The binder covers a surface of a thioredoxin domain-containing protein from Cyanobacteriota where neighbouring tryptophans, a cysteine and a proline lead from a loop into a helix, with further loops on either side. All structures and binding effects described here are computed, and none has been measured.

Target sequence: MNRPGSLRTLLLVGLSTTVALFSGASATAGGGLGSPSESSSPHVGQPLKPSGPEQLALSEHLRRRGAQFYGAWWCPACFQQKNLFGQEAGNRLPYVECDKTDAGRARCQAAGILGYPTWDLPGKPRLEGVQTLEELKAWSEYGKAPAAR

Starting binder sequence: GLEEEVEEEMEKFFEALEKTGDMKDPEVLKLFRELLKKREEYKEEEYGVRSYWNYDKLSDEELEAFMKNFLENL

Computed backbone of the complex, before any changes:
């Protein structure tokens, strides 16, 4: 019978936040968790194959243009998206974790994220769902110089 | 409801994983796919967030890689 109780507790992490408030949220606030690992150490899984030159160049381009890749650790589509980039490029994507910490949840709520994965880039419509590399290239104007054609 | 259904799928998954000790076991992978589908339904119903995933497009190898990360974050 331990499994049903444990599973409900694990699955209802949101309800556990109320318990954490009673325990003095200071334990979670005092966790000392920086966020740099979320931007440089994605939480959706490790891609299966090494990255090729196209994947590396596109990942660099997306970071330089200020794109953001919103997702959640429990989201298989977010892993599918990351896996399209391969290991090195995938681990460098501008990933934002939306459902691991209160800060991440608040950030994604404030940004109006309605589902995962979501790509955002200033000046472009958001993309929802898994995108091919070609779709991301077109959307982010890969290979185009600003103002100079 | 969906919460209870997720709990049932999670229990089946963990039982199979404990019994086999093998994330590559076909029954473990099958149950993990079912758990992910049910969990996604619950997240959408309860919190209004969508996952844009086609469960049939992840290979068993991809699913195993995702399972490792999933277990580390539970």
């Amino acid at each position: 019978m331990n499994r049903p109780g444990s599973l409900r507790t694990l699955l209802l992490v949101g309800l556990s936040t109320t318990v954490a408030l009673f325990s003095g949220a200071s334990a979670t606030a005092g966790g000392g968790l920086g966020s740099p690992s979320e931007s440089s150490s994605p939480h959706v899984g490790q891609p299966l194959k090494p990255s090729g030159p196209e994947q590396l160049a596109l990942s660099e381009h997306l970071r330089r243009r200020g794109a953001q890749f919103y997702g959640a650790w429990w989201c298989p589509a977010c892993f599918q998206q990351k896996n399209l980039f391969g290991q090195e490029a995938g681990n460098r994507l501008p990933y934002v974790e939306c459902d691991k910490t209160d800060a991440g949840r608040a950030r994604c709520q404030a940004a109006g994220i309605l589902g995962y994965p979501t790509w955002d880039l200033p000046g472009k419509p958001r993309l929802e769902g898994v995108q091919t590399l070609e779709e991301l290239k077109a959307w982010s104007e890969y290979g185009k110089a600003p103002a100079a054609r | 409801g969906l919460e209870e259904e997720v709990e049932e799928e999670m229990e089946k998954f963990f039982e199979a994983l404990e019994k086999t000790g093998d994330m590559k076991d076909p029954e473990v992978l099958k149950l993990f796919r079912e758990l992910l589908k049910k969990r996604e339904e619950y997240k959408e119903e309860e919190y209004g967030v969508r996952s844009y995933w086609n469960y049939d497009k992840l290979s068993d190898e991809e699913l195993e890689a995702f399972m490792k990360n999933f277990l580390e974050n539970l």

At the start, the binder's second and third helices meet the target's W73 to F79 stretch, while the loop between them pairs with the backbone of target L114 and Y116. Each trial is compared with the parent sequence, meaning the best design so far.

Trial 1 makes the replacement E7D in the first helix, and predicted binding holds. The glutamate forms a salt bridge with target R8, whereas the shorter aspartate has no lasting contact, so the bridge appears dispensable. A tie leaves the parent sequence unchanged.

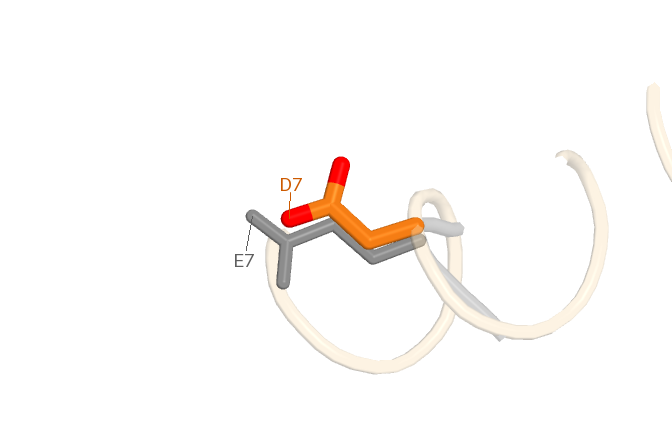
E7D, with the old side chain gray and the new one orange; target residues, blue in close-ups, are too distant to be drawn here. Dashes in these pictures mark polar contacts in a single prediction; a bond that most other predictions lack is treated as absent in the text.

Carrying F66I in trial 2, the binder is expected to attach with about equal firmness. In the third helix, F66 lies against target W74, C75, P76 and F79. Isoleucine keeps only P76 and F79, suggesting that a smaller hydrophobic group can suffice. The parent sequence retains F66.

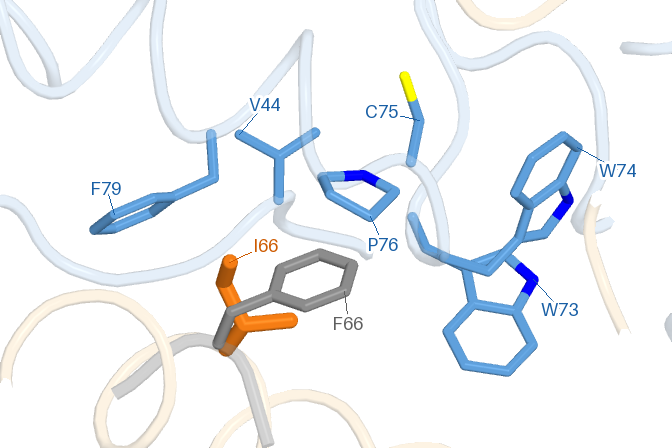
F66I beside target W74, C75, P76 and F79.

Trial 3 combines E7N and E18A, and modelled binding is judged equivalent. Neutral asparagine gives up the salt bridge to target R8 and just grazes target L10, while binder position 18 has no steady contact before or after. Neither replacement is kept.

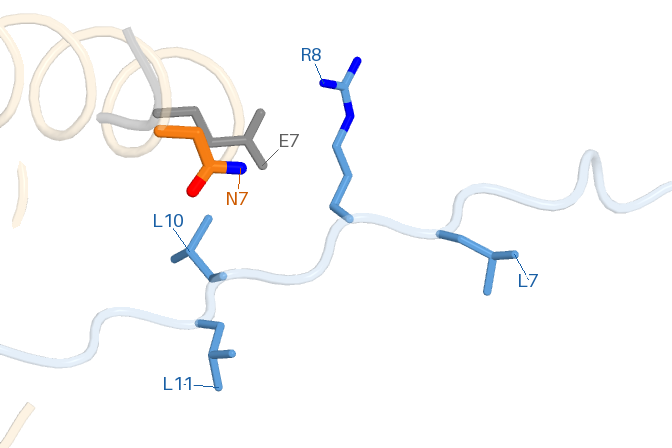
E7N near target L7, R8, L10 and L11.

In trial 4 the replacements are E40I and Y52F, and predicted binding improves. In the second helix, I40 keeps the glutamate's contact with target W74 and adds P76, plausibly a better match for these nonpolar rings than a charged group. In the loop, F52 stays against target G115, Y116, E128 and G129, but this model lacks the tyrosine's hydrogen bond to E128 and its backbone bond to Y116. Binder R39 and Y47 also gain contacts with target W73 and D99, respectively. Neither replacement can be credited alone, and both enter the parent sequence.

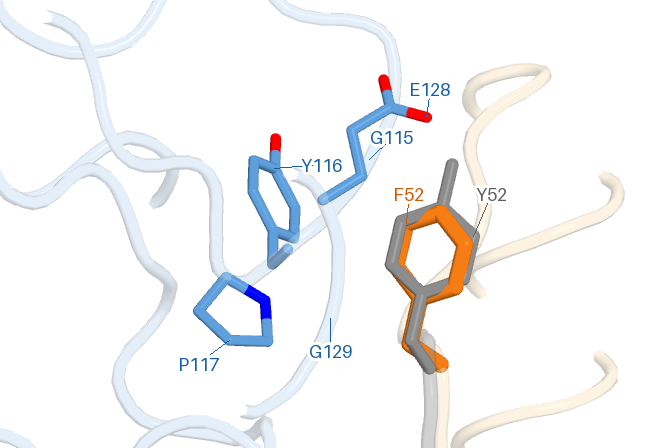
Y52F among target G115, Y116, E128 and G129.

With L74T in trial 5, the binder is expected to attach less firmly. Its terminal leucine brushes target W73 and K100, and the smaller, more polar threonine brushes only W73. Such faint contacts do not readily explain the loss. Leucine stays.

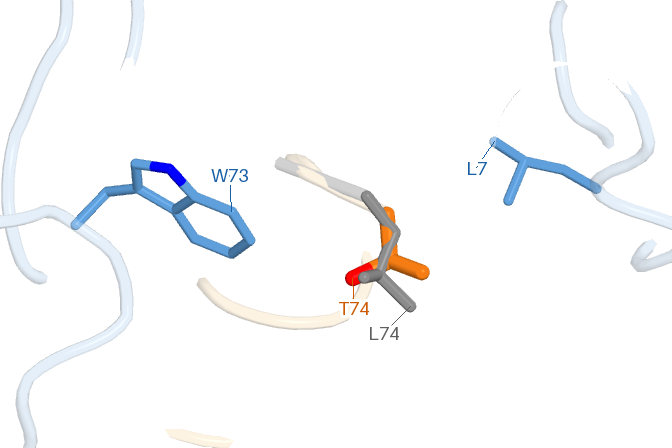
Binder L74T with target L7 and W73.

Trial 6 sets W53Y with N73Q against the parent sequence, and computed binding is about level. Either aromatic ring at binder loop position 53 rests on target P76. In the third helix, Q73 keeps the contact with target W73 and the hydrogen bond to K100, but trades packing against K100 for a bond to the target H43 backbone. The pair is not adopted.

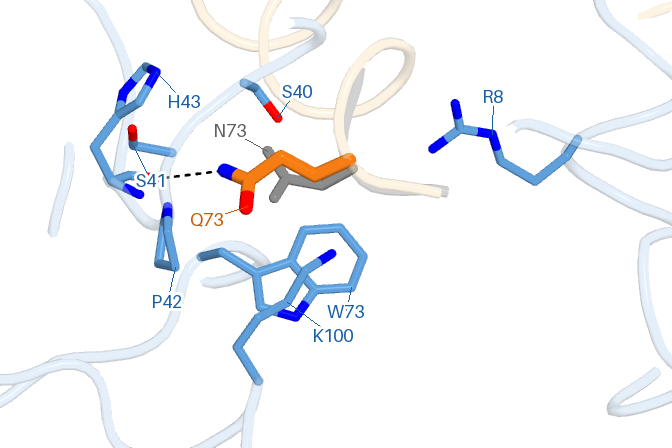
Binder N73Q near target H43, W73 and K100.

Trial 7 concerns N69H in the third helix, and predicted binding improves. Both side chains lie along target H43, V44 and G45, but asparagine hydrogen bonds to the backbone of H43 and histidine to that of target W73. The ring may help by bridging these target loops. H69 joins the parent sequence.

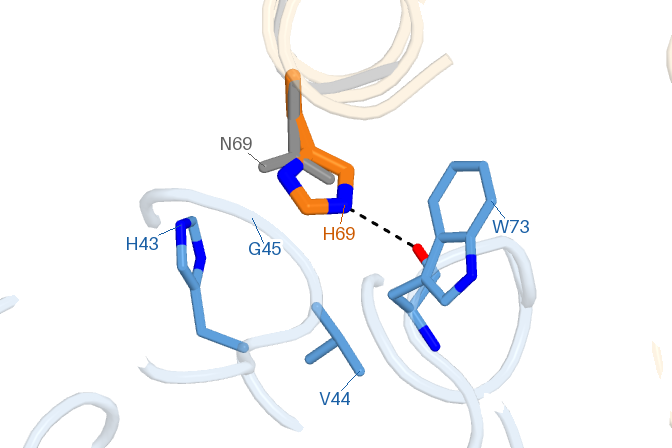
N69H with target H43, V44, G45 and W73.

Carrying F70W in trial 8, the binder is modelled as attaching less firmly. Both rings sit against target W73, while binder Y47 loses contact with target W74. The bulkier indole may disturb nearby packing without adding any of its own. F70 is retained.

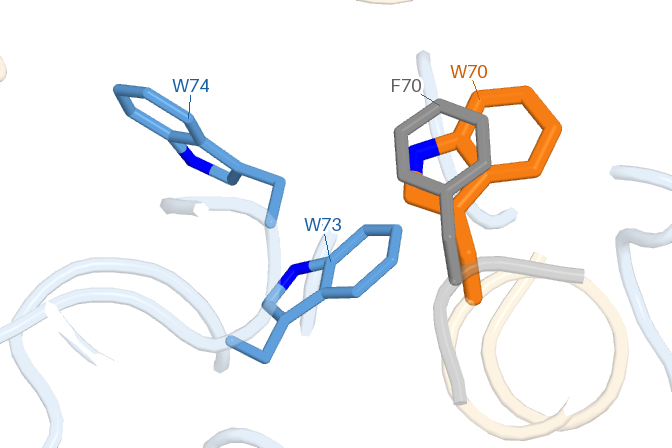
F70W beside target W73 and W74.

The S51V variant of trial 9 is judged better than the parent sequence in predicted binding. The loop serine only skims target W74 to A77 and Y116, whereas valine packs against W74. Further along the loop, binder N54 gains contacts with target E128 and G129, and binder Y55 with target V130. A branched, nonpolar side chain may both suit the tryptophan and steady the loop. V51 is carried forward.

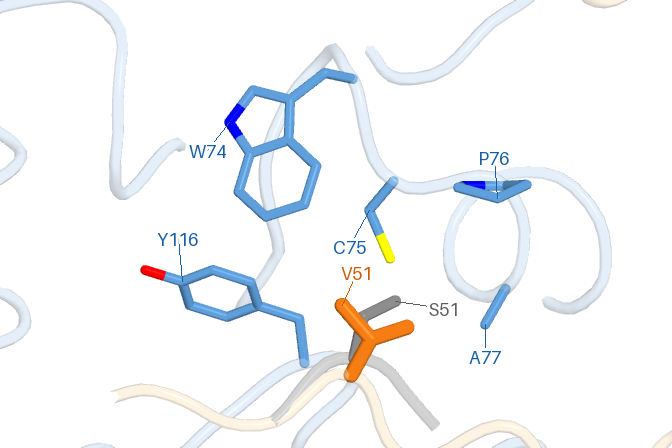
S51V with target W74, C75, P76, A77 and Y116.

In trial 10 the replacement is F66Y, and predicted binding worsens sharply. Tyrosine keeps contact with target C75, P76 and F79, but exchanges packing against target W74 for a hydrogen bond to its backbone. That bond probably cannot repay the cost of fitting a hydroxyl into a largely nonpolar site. F66 stays.

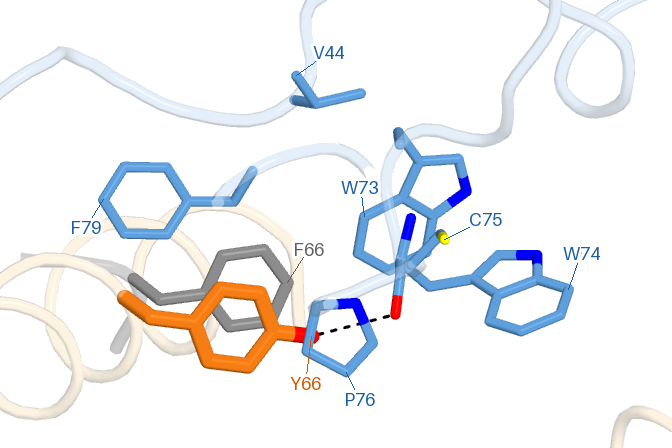
F66Y beside target W74, C75, P76 and F79.

With Y47N in trial 11, the binder is expected to attach far less firmly. Y47, at the end of the second helix, rests against target D99. The variant cannot be placed reliably on the target, so its contacts are unknown, though the large ring may provide support that a short amide cannot. Y47 is retained.

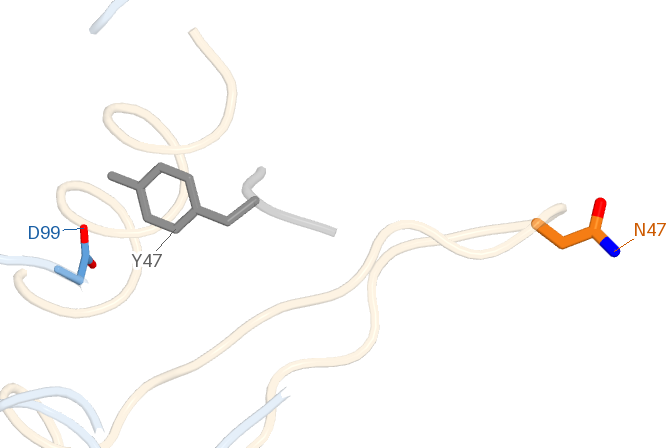
Y47N overlaid on the parent's pose, with target D99.

Trial 12 compares L74Q with the parent sequence, and computed binding is equivalent. The binder's terminal leucine now lies against target L15; glutamine loses this and only brushes target W73. Binder L71 picks up the L15 contact, which may compensate. The parent sequence is unchanged.

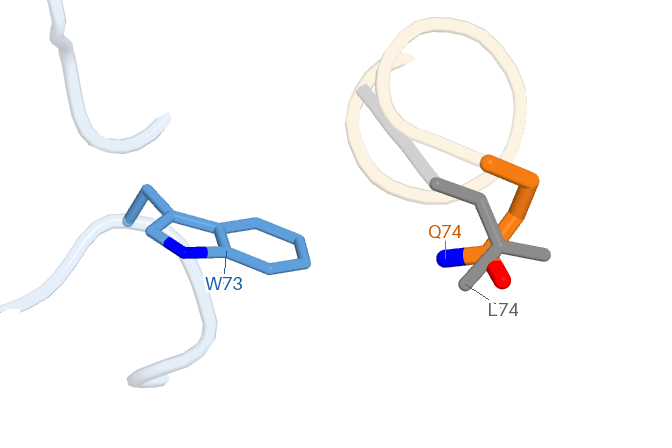
Binder L74Q near target W73.

Trial 13 concerns K57A, and predicted binding holds. Lysine and alanine alike make only glancing contact with target Q80, so this loop position seems to need neither length nor charge. The replacement is not kept.

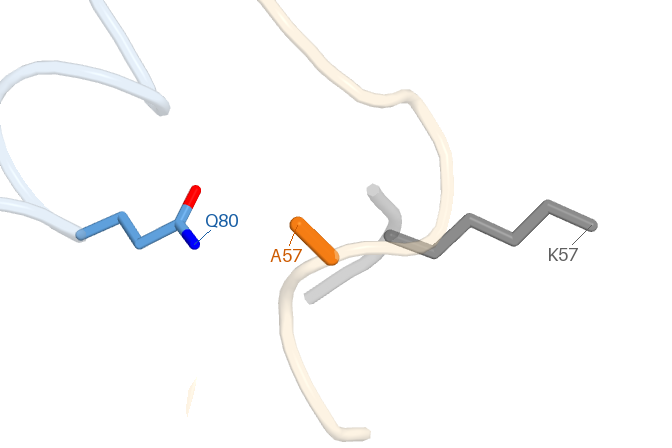
K57A near target Q80.

Carrying E11W and L58E in trial 14, the binder is expected to attach about as firmly as before. In the first helix, W11 reaches target L11, where the glutamate has no stable partner. In the loop, E58 turns the leucine's packing against target Q80 into a light touch on P76 and Q80. A gain may offset a loss, or both may matter little. Neither is adopted.

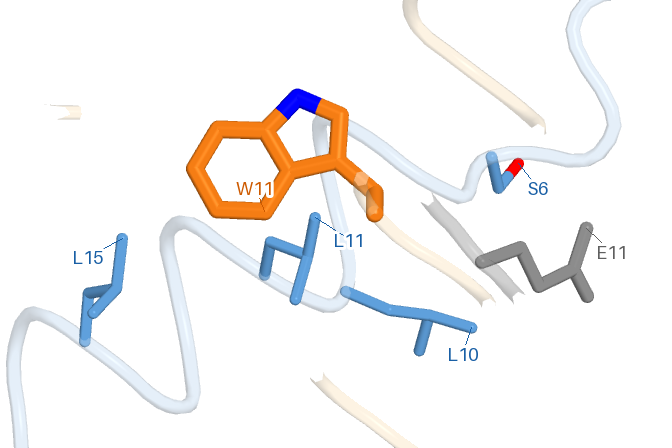
Binder E11W with target S6, L10, L11 and L15.

Trial 15 pairs F66H with H69W, and modelled binding is judged far worse. Binder H66 keeps target P76 and F79 but loses W74 and C75. Binder W69 preserves the histidine's contacts and adds target P42. Since isoleucine at 66 sheds the same contacts without a predicted penalty, polarity at 66 or bulk at 69 is a likelier cause, although the trial cannot separate them. Both are discarded.

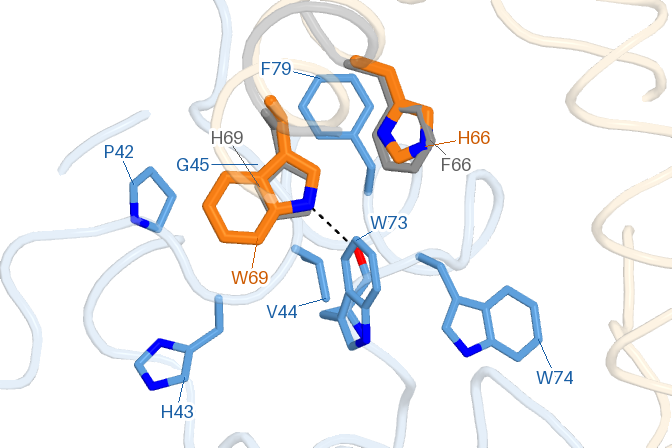
F66H and H69W with target P42 to G45, W73, W74 and F79.

In trial 16 the replacement is F66W, and predicted binding falls steeply. Tryptophan retains the phenylalanine's contacts with target W74, C75, P76 and F79 and adds a hydrogen bond to the target V44 backbone. Elsewhere, binder K43 loses its salt bridge to target D99. The larger ring may shift the binder's seating, and F66 stays.

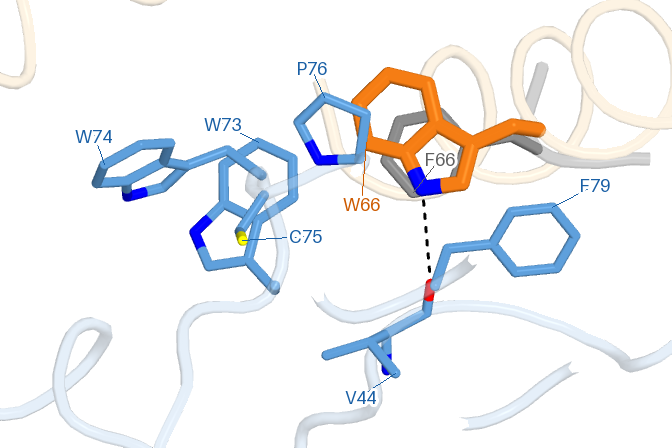
F66W among target V44, W74, C75, P76 and F79.

With E3D in trial 17, the binder is expected to attach with similar firmness. Neither acid at this first-helix position makes lasting contact. Binder N54 and Y55 lose contacts with target E128 to V130, suggesting that these are not essential. The parent sequence keeps E3.

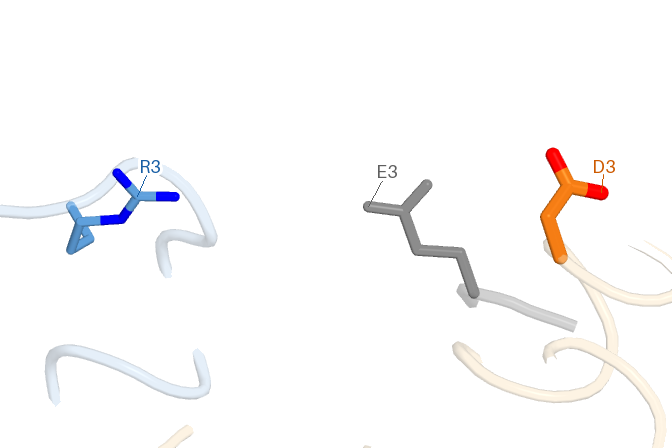
Binder E3D near target R3.

The L74W variant of trial 18 is judged worse in predicted binding. The new tryptophan gives up the leucine's contact with target L15 and only grazes target W73. Glutamine does the same without a penalty, so this change alone does not explain the result. Leucine stays.

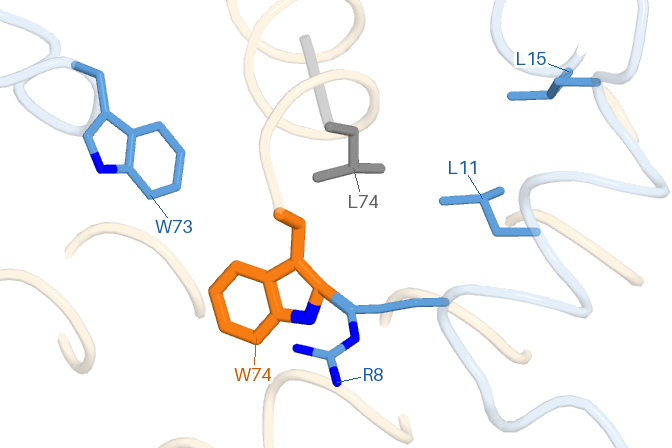
Binder L74W with target R8, L11, L15 and W73.

The best design overall is the one from trial 9, carrying E40I, S51V, Y52F and N69H. Its predicted binding is far better than that of the start, and its interface is modelled with confidence.

Final binder sequence: GLEEEVEEEMEKFFEALEKTGDMKDPEVLKLFRELLKKRIEYKEEEYGVRVFWNYDKLSDEELEAFMKHFLENL

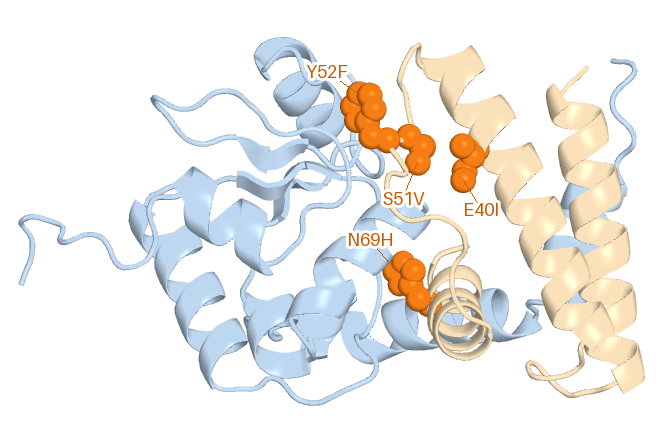
The whole final complex, with the target pale blue, the binder pale orange and side chains that differ from the start as orange spheres.

The predictions favor a binder that surrounds the target's W73 to F79 stretch with nonpolar side chains: I40 and V51 on target W74, an aromatic residue at 53 on target P76, F70 on target W73, and phenylalanine or isoleucine at 66 against target P76 and F79. Around this core, they favor histidine at 69 to bridge target loops and tyrosine at 47 beside target D99. The binder loop lays the F52 ring against the target, and in the final model its R50 and F52 both pair with the backbone of target Y116. I40 and F52 are supported only as a pair.

The predictions most strongly disfavor tyrosine or tryptophan at binder position 66, the combination of H66 and W69, and asparagine at 47. Tryptophan at 70 and threonine or tryptophan at 74 also lower predicted binding, while the replacements tried in the first helix and at 57 make little difference. At the centre of this interface, the models appear to prefer a well-fitted hydrophobic side chain to extra bulk or an extra hydrogen bond.